Editing a minibinder against a Silvibacterium Hpt domain-containing protein

The target is an Hpt domain-containing protein from Silvibacterium, possibly just one domain of it: MTDPTAQEKIAQALRGIWISSRATLEERISVLTQAGQALAAGTLDDSLRQQAESAAHKLAGVLGTFGMPRGSALASQLEQALGNEKSNDRHAEVQQWLVELREEMAAQDRRCA

The starting binder is: MSEKEKLINELAELFENIVKIMKKNGSFDKEIIEIIVEELIKEAKKVGDDDYTDELKKQYGEAIKKVENQ

Folding the sequences together gives this model.
Amino acid sequence: MTDPTAQEKIAQALRGIWISSRATLEERISVLTQAGQALAAGTLDDSLRQQAESAAHKLAGVLGTFGMPRGSALASQLEQALGNEKSNDRHAEVQQWLVELREEMAAQDRRCA
Amino acid sequence: MSEKEKLINELAELFENIVKIMKKNGSFDKEIIEIIVEELIKEAKKVGDDDYTDELKKQYGEAIKKVENQ
């Protein structure tokens, strides 16, 4: 049986982990934003594509770990779309998924405030 | 078992579960794991002495090695 005081301290630790992780997660989202902008402009090169694929892959895993299945799914969709060299038509989807991903981040920020 | 020891054990279990979930998701994210360890040690310091904190650091290091060596 879990002590209620211990449960409160665990919950506080989880909120702290989210808050402390936020800059690292934002850095990864910034890479995705840059890749999405390059995709829309027709200038997405292989180097940025690989960086975006890696950032999205890591985001999918970490957001799943924080119990954010929708955020994780959005990151996975971004991974597939930004990692595919033939996805020029998908820039509108990528922009919409980035908007939704940032909404998921903001909702978690409010839960952890 | 004291309240301090109980909390320390529960923090260690939380860490192990987080690392298992990261491994299962195919993403061993060292940057985030380091942030998790720092935050858990900070929480342990609020309620324990340095001996408990040192034991947690040892347990976290061992858990990371187990996951990396699979």

Nothing here is measured in a lab: every structure and every effect is a computational prediction.

Step 1, E10M+M22K+I35F, is predicted to be very harmful. In the starting binder's first helix, Glu10 grazes target Thr2, Ala6 and Ile10, and Met22 rests on target Thr65. In its second helix, Ile35 lies against target Ser20 and Ser21. The variant cannot be placed reliably on the target, so there are no new contacts to show which edit matters. The starting design remains the incumbent, the best so far.

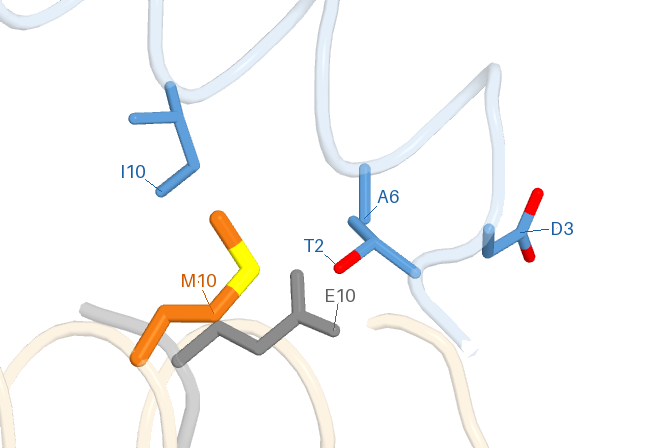
E10M, overlaid on the earlier pose near target Thr2, Asp3, Ala6 and Ile10, with the old side chain gray, the new one orange and target residues blue. Dashes in these pictures mark polar contacts in a single prediction; only those that persist from model to model count as bonds in the text.

Step 2 makes E10A alone and gives a better predicted binder. Where the binder's glutamate only brushed the target, Ala10 packs against target Ile10. A small nonpolar methyl group probably suits this hydrophobic neighbor better than a carboxylate, which is costly to withdraw from water. E10A is carried forward.

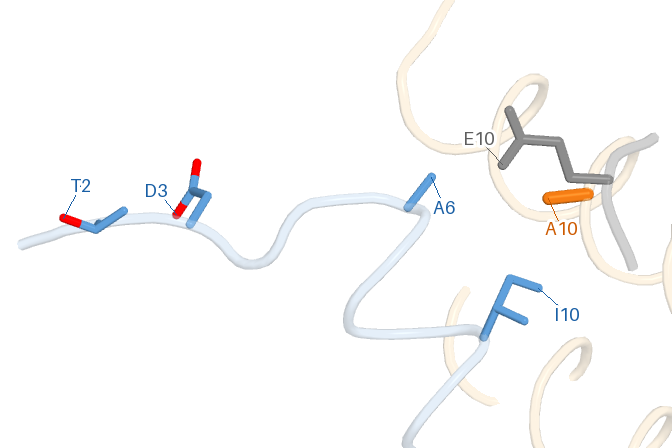
E10A beside target Thr2, Asp3, Ala6 and Ile10.

Step 3, I35L+E39D, yields a far poorer predicted binder and is dropped. In the incumbent's second helix, Ile35 packs against target Ser20 and Ser21, while Glu39 lies over target Gly16, Ile17 and Ser20 and hydrogen bonds to that serine. The variant has no dependable pose. Leucine branches differently and aspartate is one carbon shorter, so either the packing or the hydrogen bond could suffer.

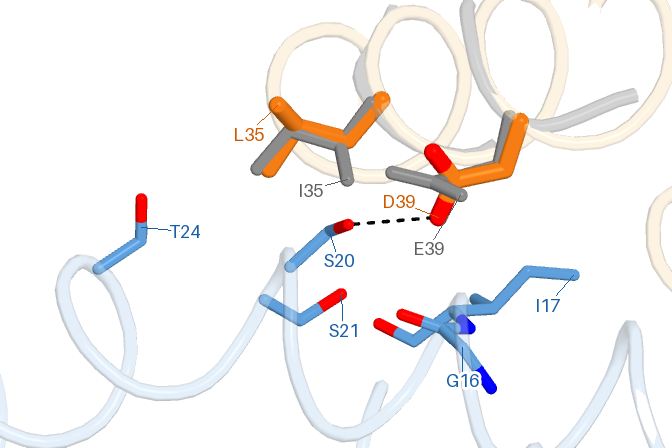
I35L+E39D with target Gly16, Ile17, Ser20, Ser21 and Thr24.

In step 4, L11R+E31M is predicted to be strongly harmful. Binder Leu11, in the first helix, lightly touches target Ile10 and Ala13. Binder Glu31, in the second, leans on target Thr24 and forms a salt bridge with target Arg28. Methionine cannot keep that bridge, and arginine may bring charge too near a nonpolar patch, but the variant's placement is too uncertain to tell. The incumbent stays.

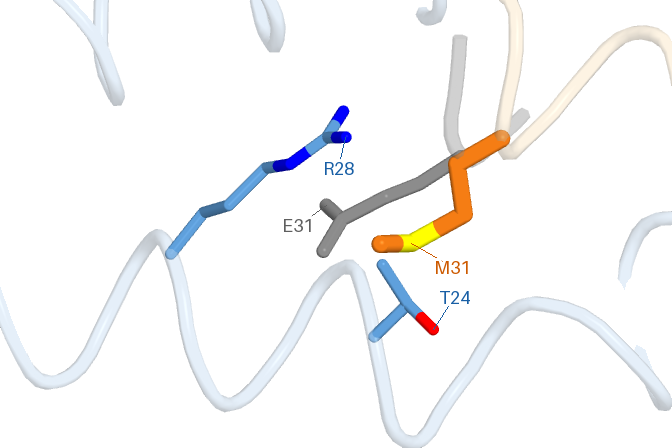
E31M near target Thr24 and Arg28.

Step 5 brings E39I+E43R to the second helix and produces a much poorer predicted binder. Isoleucine cannot reproduce the side-chain hydrogen bond from binder Glu39 to target Ser20, whereas binder Glu43 has only a glancing contact with target Ala13 to lose. That casts suspicion on E39I, though there is no trustworthy pose to inspect. Neither edit is kept.

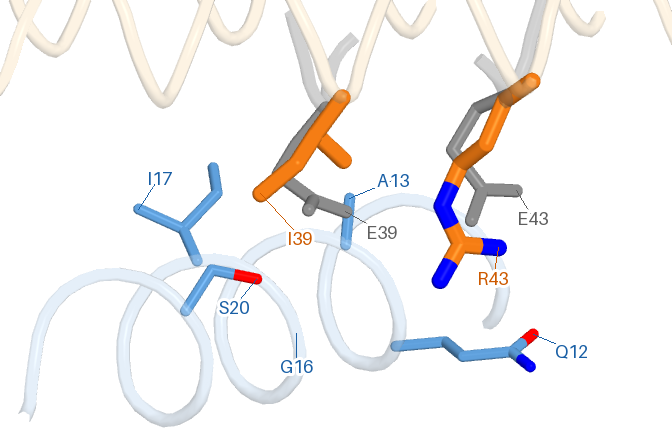
E39I+E43R alongside target Gln12, Ala13, Gly16, Ile17 and Ser20.

Step 6, S27L+D29V+I35L, is predicted to be very harmful. In the loop between the binder's first two helices, Ser27 skims target His57 and Gly61, and Asp29 forms another salt bridge with target Arg28. Valine removes that charge, and binder Ile35 is again replaced beside target Ser20 and Ser21. With no reliable model of the complex, any of these edits could be responsible, and the incumbent stands.

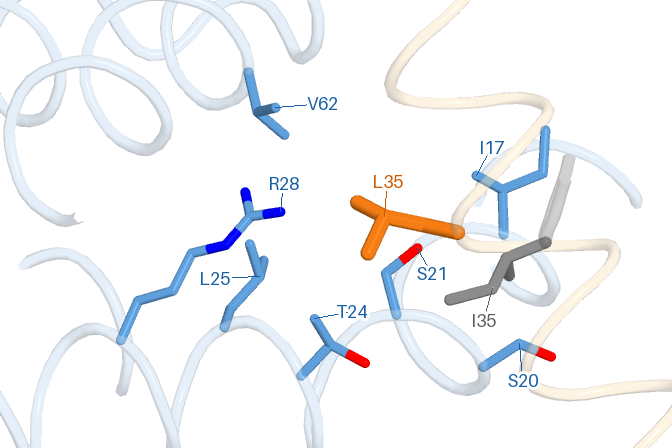
I35L among target Ile17, Ser20, Ser21, Thr24, Leu25, Arg28 and Val62.

Step 7, L7I+E43R+G61A, is predicted to be helpful, and all three edits are kept. Binder Ile7, in the first helix, packs against target Lys9 as leucine did, and binder position 61, in the third, has no lasting target contact before or after. Binder Arg43 lies against target Gln12 and Ala13, a fuller contact than glutamate made. Elsewhere, binder Glu3 gains packing and a hydrogen bond with target Thr5, binder Asn25 loses a hydrogen bond to the backbone of target Gly61, and binder Glu39 stops packing against target Ser20.

Arginine's reach may help, as may alanine's preference for helices, but the credit cannot be divided. Since E43R is tolerated here, E39I becomes the likelier cause of the loss in step 5.

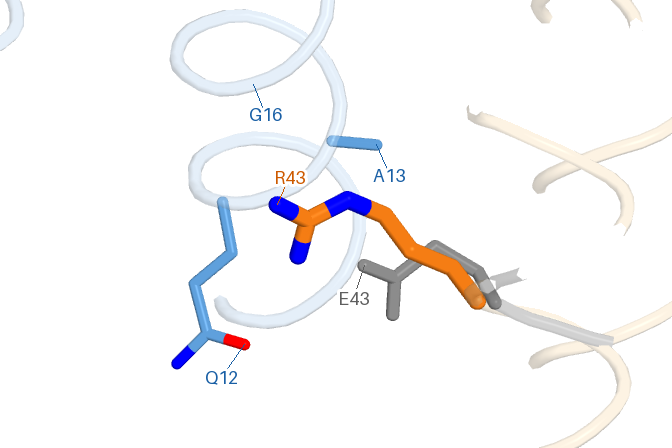
E43R next to target Gln12, Ala13 and Gly16.

In step 8, E31D+I41V is predicted to be harmless, with no real gain, so the incumbent is retained. Binder Asp31 only grazes target Thr24 and Arg28, giving up glutamate's salt bridge. Binder position 41, also in the second helix, stays off the interface, and binder Glu3 no longer sits near the like-charged target Asp3. The lost bridge seems dispensable here, perhaps because the negative charge remains and binder Asp29 still pairs with the arginine.

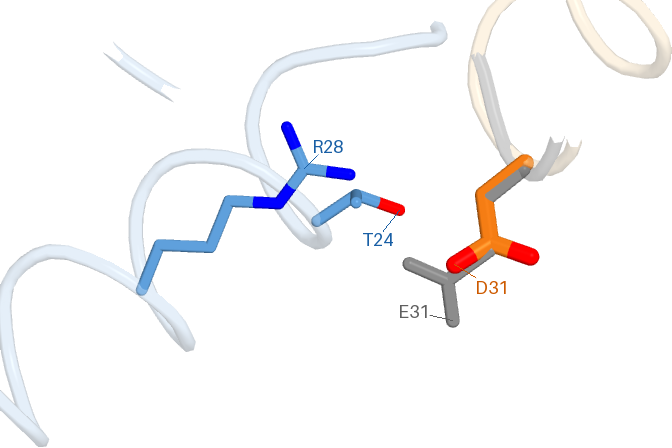
E31D with target Thr24 and Arg28.

Step 9, I35T+R43I, makes a poorer predicted binder and is set aside. Binder Thr35 still meets target Ser20 and Ser21, but offers less nonpolar surface than isoleucine. Binder Ile43 keeps the contact with target Ala13 and loses the one with target Gln12. Thinner packing at either site could explain the decline.

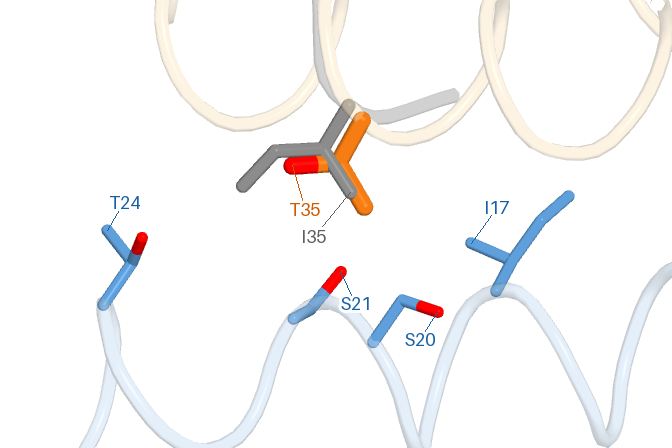
I35T beside target Ile17, Ser20, Ser21 and Thr24.

Step 10, I21K+S27G, makes a better predicted binder, which becomes the incumbent. Binder Lys21, in the first helix, rests on target Thr65 as isoleucine did, plausibly through its hydrocarbon stem. Binder Gly27 gives up a faint contact with target Gly61, while binder Asn25 gains packing against target Gly64. Glycine may let the loop settle, or lysine may suit a partly exposed site, but the two effects are not separated.

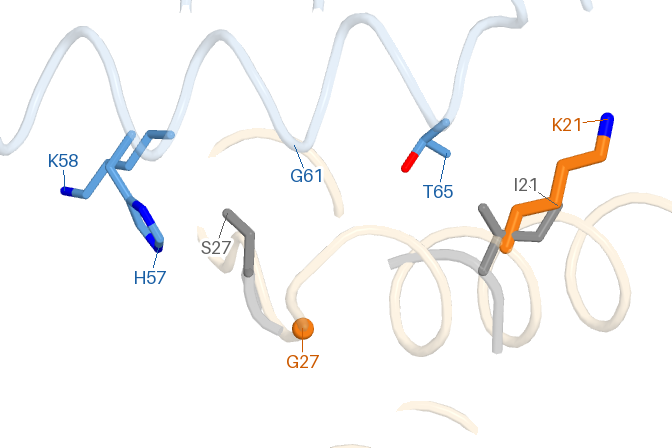
I21K+S27G near target His57, Lys58, Gly61 and Thr65.

For step 11, D29E+E39L is predicted to be severely harmful, and both edits are discarded. The variant finds no convincing pose. Glutamate keeps the charge that binder Asp29 presents to target Arg28, but changes its reach. Leucine might cover target Gly16 and Ile17, yet cannot make binder Glu39's hydrogen bond to target Ser20. Alongside steps 3 and 5, this suggests that position 39 needs both length and a polar tip.

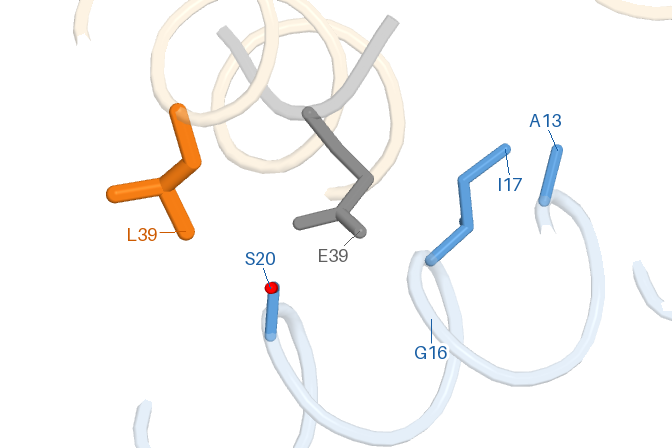
E39L, overlaid on the earlier pose, with target Ala13, Gly16, Ile17 and Ser20.

Step 12 puts I18G+K21T in the first helix and gives a far poorer predicted binder. Binder Ile18 brushed target Ile17 and Thr65, whereas Gly18 makes a backbone hydrogen bond to that threonine. Binder Thr21 also stays against target Thr65, and binder Glu3 loses its packing with target Thr5. These contacts hardly explain so large a drop, though glycine and threonine could both destabilize the helix. The incumbent is unchanged.

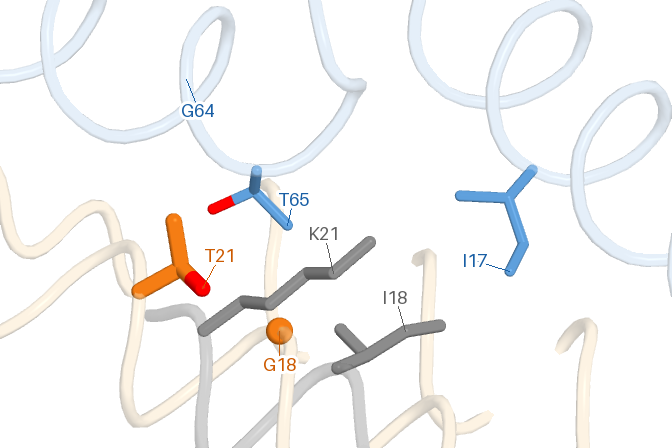
I18G+K21T beside target Ile17, Gly64 and Thr65.

Step 13, M22Y+N25T, is predicted to be very harmful and is not kept. Near the end of the binder's first helix, Tyr22 reaches target Val62 as well as Thr65, while Thr25 holds target Gly61 but loses Gly64. Binder Asp29 gains packing with target Lys58, and binder Ile32 with target Ser21 and Leu25. Added contacts need not mean a better fit: the bulky ring may shift the helix, or threonine may distort its end.

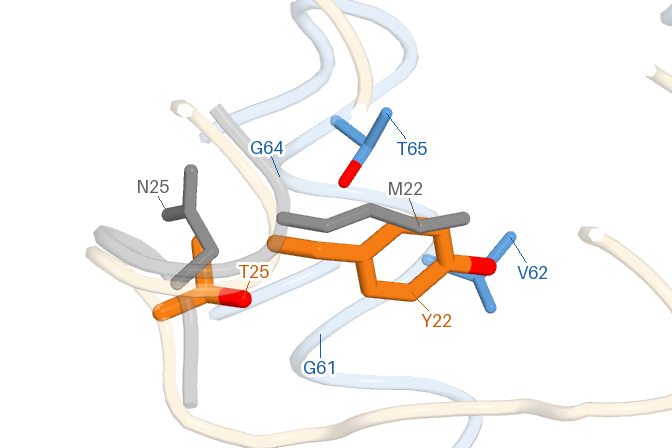
M22Y+N25T with target Gly61, Val62, Gly64 and Thr65.

Step 14, I8A, is predicted to be harmless. Binder position 8, in the first helix, makes no persistent target contact with either side chain, which probably explains why trimming it changes little. With nothing gained, the incumbent keeps Ile8.

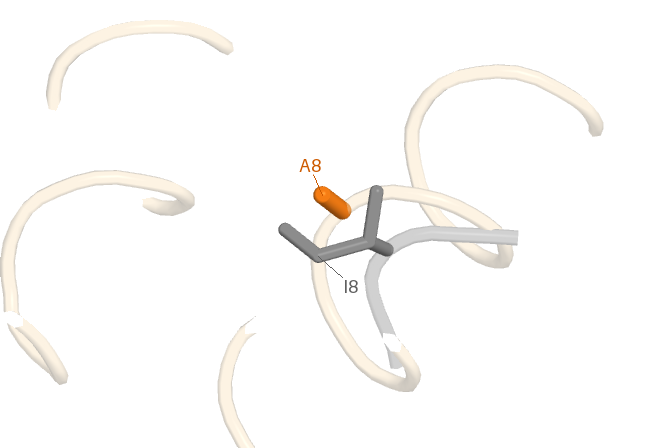
I8A, with no target residue close enough to draw.

With M22N, step 15 gives a much poorer predicted binder. Binder Met22 packs against target Thr65, and the shorter, polar asparagine leaves the complex without a reliable pose. This lone edit shows that the position matters to the prediction. Lysine and tyrosine there also accompanied large losses, so a flexible, nonpolar side chain seems to fit best. Met22 stays.

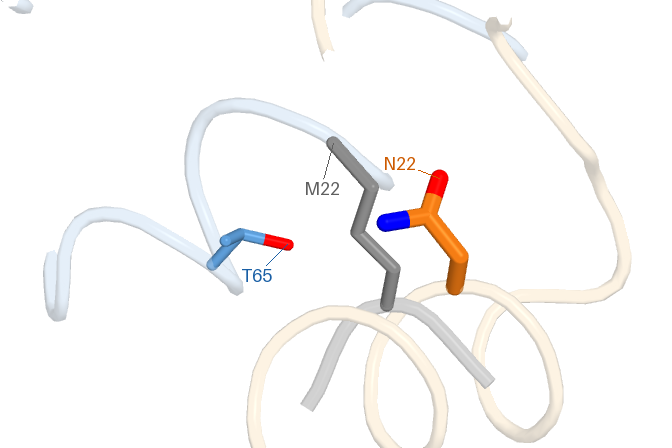
M22N next to target Thr65.

Step 16, E3N+K6R, is predicted to be helpful, and both edits are kept. At the start of the binder's first helix, Glu3 packed against target Thr5 and Lys6 against target Asp3. Now binder Asn3 only brushes both target residues, binder Arg6 grazes target Asp3, and binder Leu40 loses its packing with target Ile17. The contacts do not explain the gain, although removing a negative charge near target Asp3 may ease repulsion.

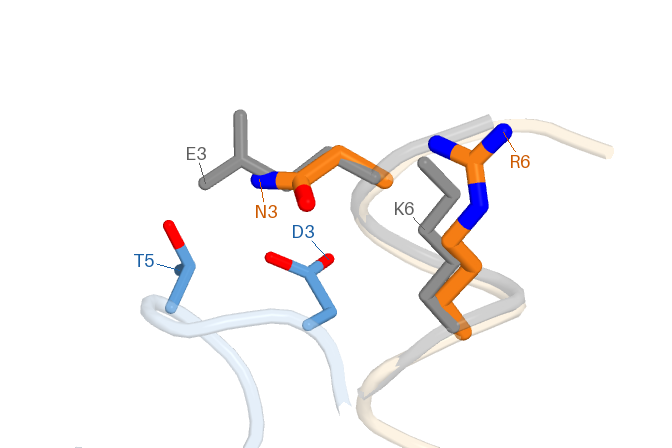
E3N+K6R near target Asp3 and Thr5.

This incumbent is the best design overall. It carries E3N+K6R+L7I+E10A+I21K+S27G+E43R+G61A and is a far better predicted binder than the start, with a confidently modelled interface.

Its sequence is: MSNKERIINALAELFENIVKKMKKNGGFDKEIIEIIVEELIKRAKKVGDDDYTDELKKQYAEAIKKVENQ

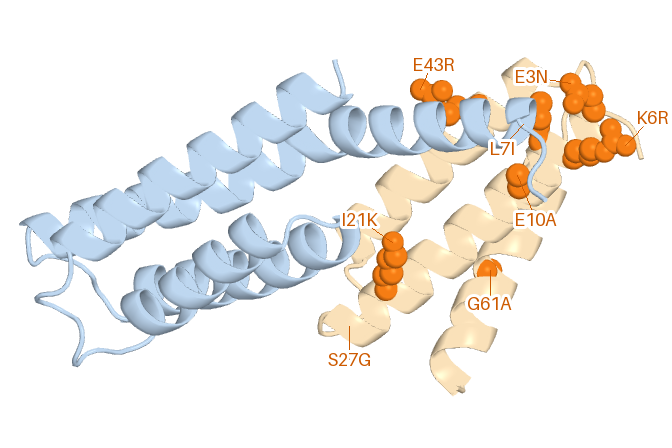
The whole final complex, with the target pale blue, the binder pale orange and side chains that differ from the start as orange spheres.

Against this target, the predictions favor two binder helices with closely fitted, mostly nonpolar contacts. On the first, Ile7 meets target Lys9, a small Ala10 meets target Ile10, and Leu14 meets target Ile10 and Leu14. Further along, binder Lys21 and a flexible, nonpolar Met22 cover target Thr65, with binder Asn25 over target Gly61 and Gly64. The second helix supplies branched hydrophobic residues: Ile32 for target Thr24 and Val62, Ile35 for target Ser20 and Ser21, and Ile36 for target Ile17 and Phe66. Its long Arg43 reaches target Ala13.

The favored polar contacts are acidic residues at binder positions 29 and 31 facing target Arg28, with either acid tolerated at 31, and binder Glu39 hydrogen bonding to target Ser20. Among the interface positions, only 10 and 22 are tested by lone edits, so the other preferences are inferences. With that caution, the predictions argue against replacing binder Met22, Ile35 or Glu39, removing the charges that face target Arg28, or putting poor helix formers into the binder's first helix.